Q: A helix-borne phenylalanine stands out among the polar residues of this site on tail protein X from Aliarcobacter. The binder is an antibody Fv, numbered sequentially along each chain.

Target: MFKYTVTQNTTLDKVIYQFYKNLDDFKVILEANPLLKNKVILEVGDVVNLPILEKKQEVKVKRLWD

Starting Fv: VH: QVQLVQSGAEVKKPGASVKVSCKASGYTFTDQYIHWVRQAPGQRLEWMGWINPENGETRYSQKFQDRVTITRDTSTTTAYMELSSLRSEDTAVYYCALGGFYRSFGGLYIWGQGTMVTVSS VL: DIVMTQSPDSLAVSLGERATINCKSSQSLYDSKIGLNLLAWYQQKPGQPPNLLIYWADTRASGVPDRFSGSGSGTDFTLTISSLQAEDVAVYYCHQGYDETWTFGGGTKVEIK

Backbone model:
């Protein structure tokens, strides 16, 4: 489980895309962040949980640096 | 604080053009799509189009496609909507709004205060 | 364009009673890539911009009272106000963000009976 602390106002879909380079597992990641589900704007200091996904972990080995 | 601040009210004659500005602050300007929505007095909301500020790509409602141009200036973090060949039916409040990083968000979560455009002879 | 049909056009409800607004889309709003319905609800009071109430069909935006709830999936969606308050008098719009061209429903005016 990686944790990202927001450094500038953003949205969850942006954070997910920056980390995973896709939105395929958006719902799984949303479920890992129940405190953020209702936060349209993520603010400085908010913590985003970024789970290591079985599919993403396999993809990370192959396409970590896409 | 994320906000959108629009230019002031405009009075125009039929056949003219109007260009409404939308100044964004409190976030990375190129990260979020900007949408334009209008509302004639007593009428429903009408979506006009969006712009991706990162690359300038736009998509317009079929109704407005021939008359609307949406642009942005990344150096001033400002989006613009220009509507040409104005008619009295174009009298409305024009809003800009944020729609997220990618269209997957599905909602307009920050709105500008609105710009009244009145078209009269 | 995806057609969004709201019903009823207007609704009068006694204070403290339940208000129910329906929205139907001409095609499914379920996005299998993200596993969510791309349907939003807005509240608009006179002279003000719309406010986002609900996104992803059932998720309340921050600061929205829990008497507001969204439900439904695919093509049929419902906004419910479980106990109407005086400040809930407004026009409510549904909205699809599924395709490249976004569309709004026609609006439902909610009044106190």

How do they meet?

A: Light-chain I34, L36 and W56 gather around that phenylalanine, target F26. Heavy-chain CDR-H3 covers target D13, Y17 and V40, while CDR-H1 meets Q8, N9 and K14. All structures and outcomes here are computed predictions, untested by experiment.

Q: Does heavy-chain F101P with light-chain K33E/T59L reduce affinity?

A: Yes, predicted affinity falls. The mutant has no reliable pose, so explanations are tentative. Proline removes the ring lying against target D13, K14 and Y17, and E33 could put an acid near target D24.

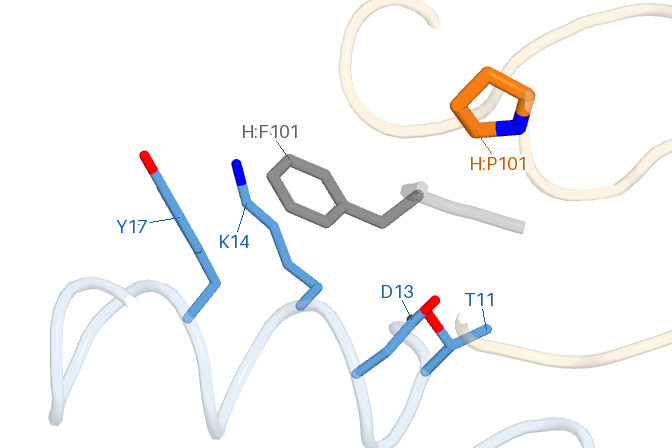
Heavy-chain F101P overlaid on the earlier pose near target D13, K14 and Y17, with the old side chain gray, the new orange and the target blue. These views use one predicted model apiece and draw its polar contacts as dashes; a bond that most other predictions lack is treated as absent in the text.

Q: Does binding rise after heavy-chain Y102E/R103G/S104A?

A: Yes, predicted binding rises, and this becomes the working design. E102 keeps the tyrosine's contacts with target D13 and L23, and G103 replaces an arginine that had no stable partner. Where serine only grazed D13, A104 makes a backbone hydrogen bond to it and nestles against D13 and F26. That closer fit may help, though the mutations are not separated.

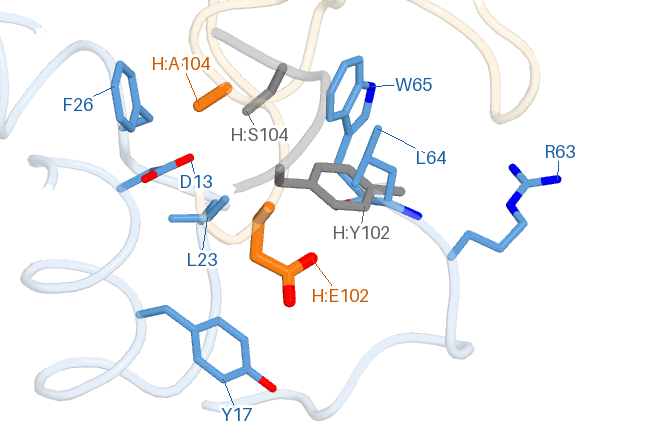
Heavy-chain Y102E/S104A with target D13, Y17, L23 and F26.

Q: Would light-chain N37Y/A61E loosen the grip?

A: No, the modelled grip tightens, and both mutations carry forward. Position 37 stays off the target. Alanine 61 only brushed target N38, whereas glutamate reaches V40, packing against it and hydrogen-bonding to its backbone. Light-chain T59 also gains contact with N38, suggesting better coverage of this loop.

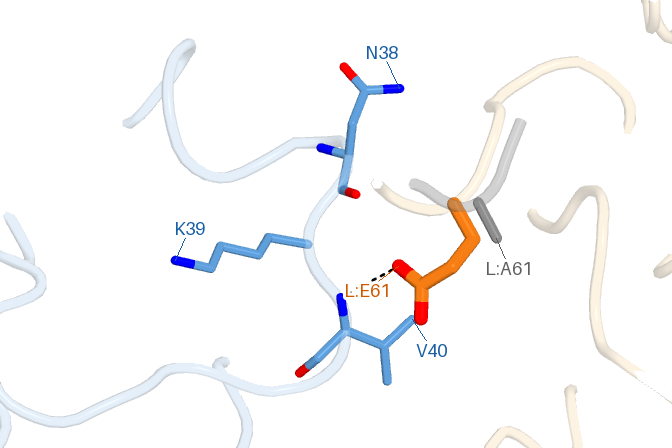
Light-chain A61E with target N38, K39 and V40.

Q: Does heavy-chain F101Y with light-chain R60D/D99S reduce affinity?

A: No, predicted affinity rises, making this the working design. Y101 and D60 retain their predecessors' contacts, and position 99 remains unengaged. Heavy-chain Q32 gains packing on target T11, while heavy-chain E102 gains Y17 but loses its bond to D13. These shifts do not clearly explain the improvement.

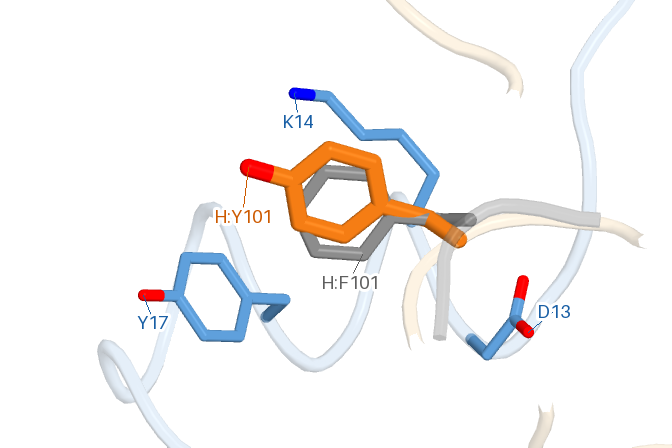
Heavy-chain F101Y with target D13, K14 and Y17.

Q: Does binding rise after heavy-chain G103A with light-chain K33Y/Y55H?

A: No, computed binding falls sharply. In the working design, K33 forms a salt bridge with target D24, which neutral tyrosine cannot replace despite reaching L23. Framework Y55 bonds to the backbone of target K37 and K39 and rests on V40; the shorter histidine loses K39 and V40. Position 103 still only grazes D13.

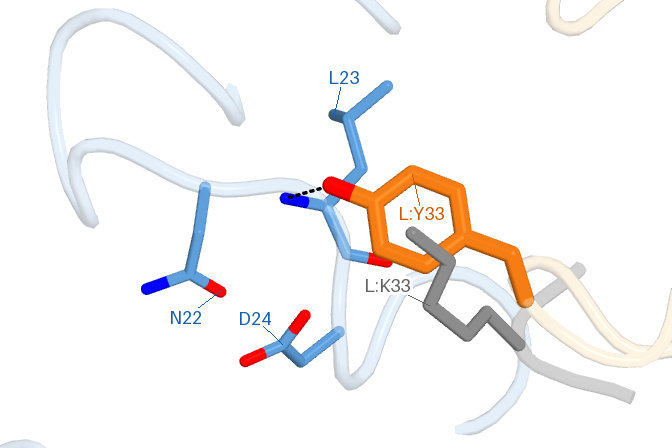
Light-chain K33Y with target N22, L23 and D24.

Q: Would heavy-chain Y27L/F105L loosen the grip?

A: Yes, it is predicted to loosen. L27 scarcely reaches target N9, where tyrosine packed, and L105 keeps V40 but loses D13. Leucine may lack the reach of these rings.

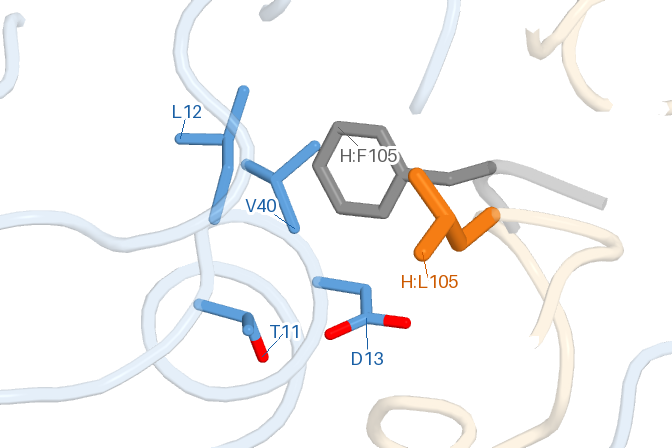
Heavy-chain F105L with target T11, D13 and V40.

Q: Does heavy-chain Q32N/Y109L reduce affinity?

A: No, predicted affinity is about level, and the working design stays. N32 keeps the hydrogen bond to target T11 but not the packing. L109 holds V40 while releasing T11 and I41. New backbone bonds from heavy-chain E102 and G103 to D13 may compensate.

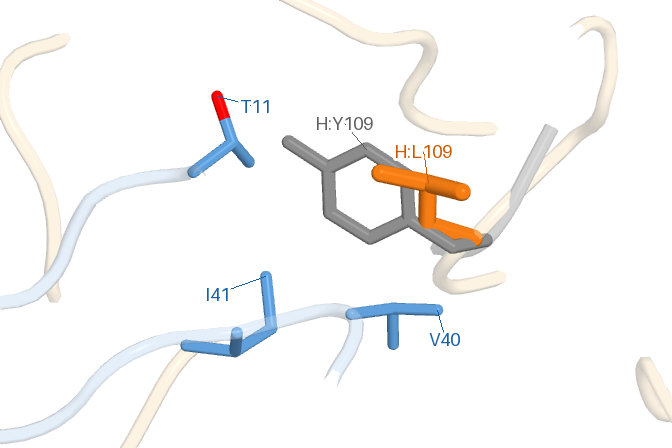
Heavy-chain Y109L with target T11, V40 and I41.

Q: Does binding rise after heavy-chain Y101Q/Y109R/I110V?

A: No, predicted binding drops steeply, with no dependable pose. The mutant removes the ring against target Y17, brings charge to the nonpolar V40 and I41 patch, and shortens the isoleucine touching I41. Any of these could contribute.

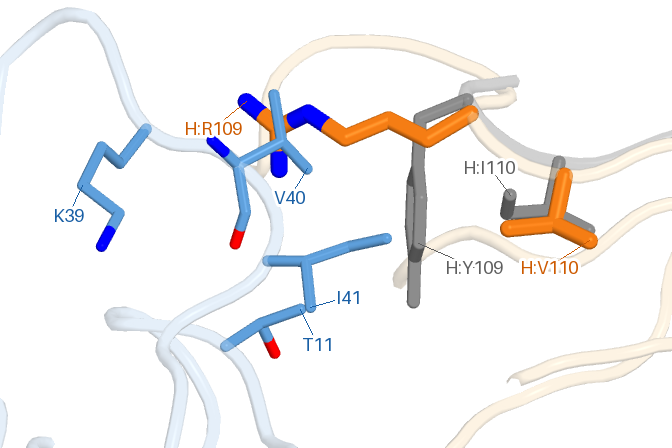
Heavy-chain Y109R/I110V overlaid on the earlier pose near target T11, V40 and I41.

Q: Would heavy-chain Y27N/E54L loosen the grip?

A: Yes, considerably in the model. N27 trades packing on target N9 for a hydrogen bond to Q8, and L54 loses a faint contact with K14. Heavy-chain V2 and G26 also let go of N9, suggesting that the tyrosine supports its neighbours.

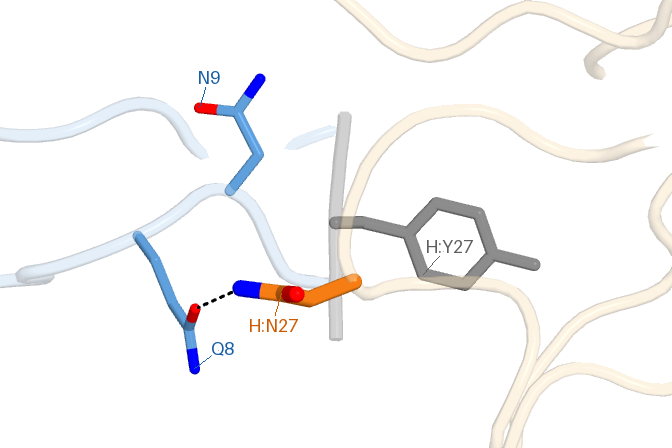
Heavy-chain Y27N with target Q8 and N9.

Q: Does heavy-chain Y27E/G103D/Y109F reduce affinity?

A: Yes, the predicted loss is large, and the pose is uncertain. E27 removes the ring at target N9, D103 could face repulsion from target D13, and F109 drops a hydroxyl from the ring covering T11, V40 and I41. Their shares are unknown.

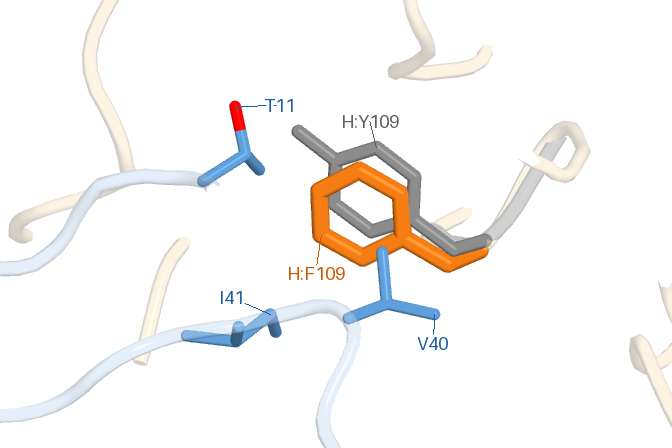
Heavy-chain Y109F overlaid on the earlier pose near target T11, V40 and I41.

Q: Does binding rise after heavy-chain G26S/E54R with light-chain Y55E?

A: No, predicted binding falls greatly, and no convincing pose emerges. Serine may disturb the glycine backbone that bonds to target N9, and arginine could repel target K14. E55 gives up the tyrosine spanning target K37 to V40.

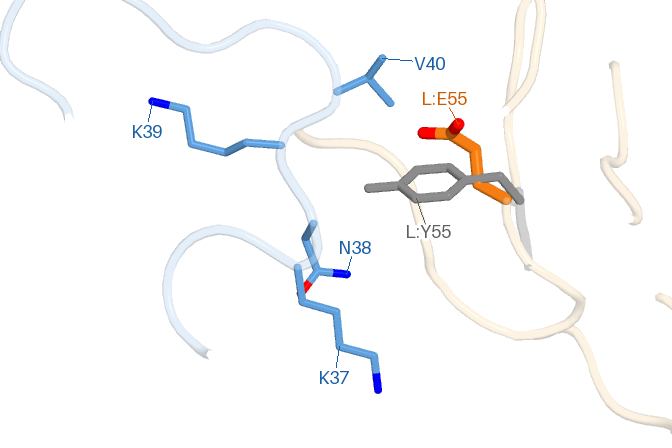
Light-chain Y55E overlaid on the earlier pose near target K37, N38, K39 and V40.

Q: Would heavy-chain T28M/G103V loosen the grip?

A: Yes, the computed grip is much weaker. Methionine replaces threonine's hydrogen bond to target Q8 with packing alone. V103 just skims D13, as glycine did, but its branched side chain might strain the loop. Heavy-chain Q32 also loses packing on T11.

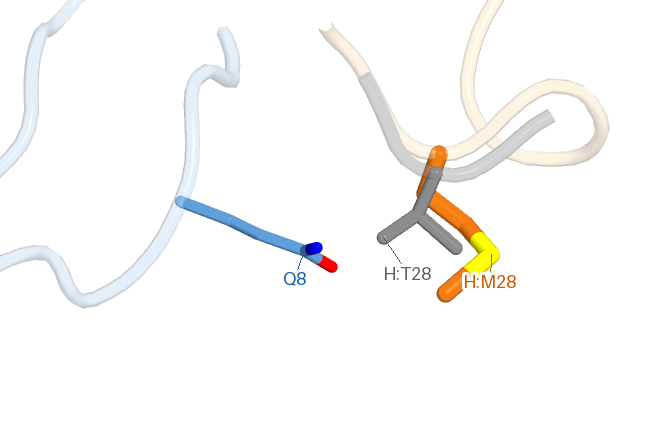
Heavy-chain T28M with target Q8.

Q: Does heavy-chain G26A/D31E reduce affinity?

A: Yes, predicted affinity declines. A26 loses the backbone bond to target N9. The longer E31 bonds to T10 but gives up the salt bridge to K14. Heavy-chain E54 takes over that bridge, apparently without making up the losses.

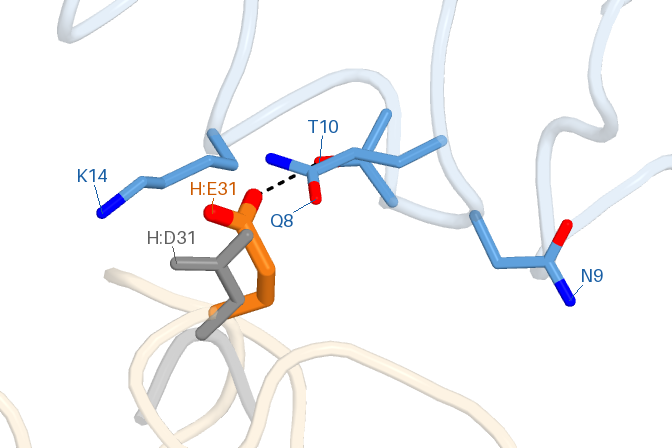
Heavy-chain D31E with target Q8, N9, T10 and K14.

Q: Does binding rise after heavy-chain Y27N/Y101L?

A: No, modelled binding falls substantially. N27 again turns from target N9 to Q8, and heavy-chain V2 and G26 again detach. L101 retains D13 and Y17 but misses K14. The repeated pattern casts suspicion on Y27N, though it never appears alone.

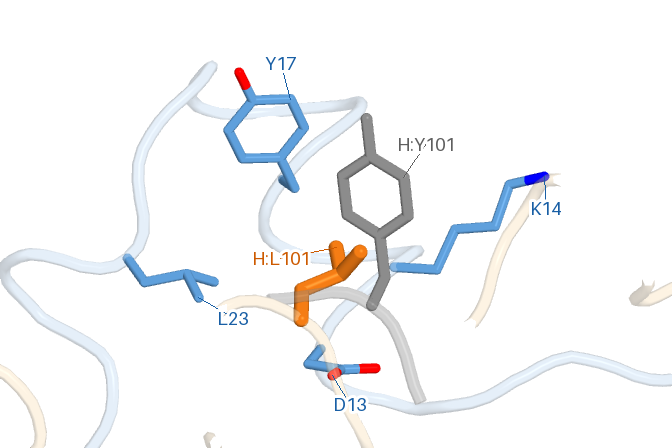
Heavy-chain Y101L with target D13, K14, Y17 and L23.

Q: Would heavy-chain Q32L with light-chain I34D/W56I loosen the grip?

A: Yes, markedly by prediction, and the pose becomes unreliable. Leucine cannot make glutamine's side-chain hydrogen bond to target T11. D34 puts charge where isoleucine met target F26, and I56 removes the broad ring covering F26 and L30, probably a poor exchange on a hydrophobic patch.

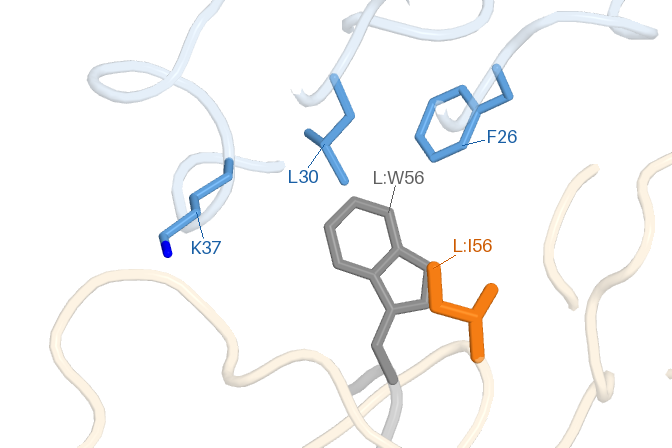
Light-chain W56I overlaid on the earlier pose near target F26, L30 and K37.

Q: Does heavy-chain A104Y/F105E with light-chain Y55R reduce affinity?

A: Yes, predicted affinity drops heavily. Bulky Y104 reaches target L23 and F26 but loses alanine's hold on D13. E105 gains backbone bonds to L12 and D13, yet sets its charge beside that aspartate, likely causing repulsion. R55 keeps target K37 and V40 but loses N38 and K39.

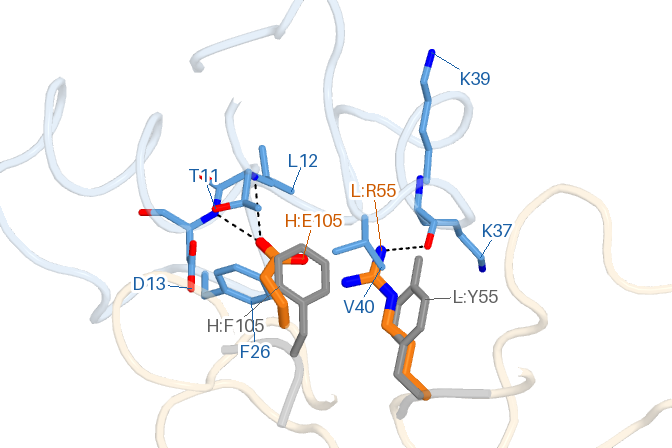
Heavy-chain F105E and light-chain Y55R with target D13, K37, K39 and V40.

Q: Which design comes out best overall?

A: The one combining heavy-chain F101Y/Y102E/R103G/S104A with light-chain N37Y/R60D/A61E/D99S. It is predicted to bind far better than the start, with moderate confidence in the interface.

Final Fv: VH: QVQLVQSGAEVKKPGASVKVSCKASGYTFTDQYIHWVRQAPGQRLEWMGWINPENGETRYSQKFQDRVTITRDTSTTTAYMELSSLRSEDTAVYYCALGGYEGAFGGLYIWGQGTMVTVSS VL: DIVMTQSPDSLAVSLGERATINCKSSQSLYDSKIGLYLLAWYQQKPGQPPNLLIYWADTDESGVPDRFSGSGSGTDFTLTISSLQAEDVAVYYCHQGYSETWTFGGGTKVEIK

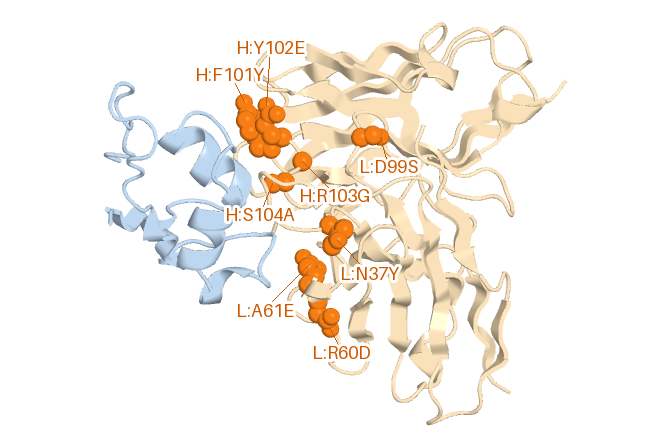
The whole final complex, target pale blue and binder pale orange, with side chains that differ from the start as orange spheres.

Q: What does this target want from a binder?

A: Because the mutations come in groups, individual preferences are inferences. Around target D13, K14 and Y17, the predictions favor an aromatic heavy-chain 101, small residues at 103 and 104, and F105. Heavy-chain G26, Y27 and T28 suit target Q8 and N9. Heavy-chain D31 pairs with target K14, and light-chain K33 with target D24.

Target F26 and L30 call for nonpolar cover from light-chain I34 and W56. The K37 to I41 stretch favors light-chain Y55 and E61, plus a hydrophobic heavy-chain 109, where leucine appears tolerable.

The predictions argue against acids at heavy-chain 103 or 105 near target D13, charge against the hydrophobic patches, and replacing heavy-chain Y27 or light-chain Y55, even when the substitute offers a hydrogen bond.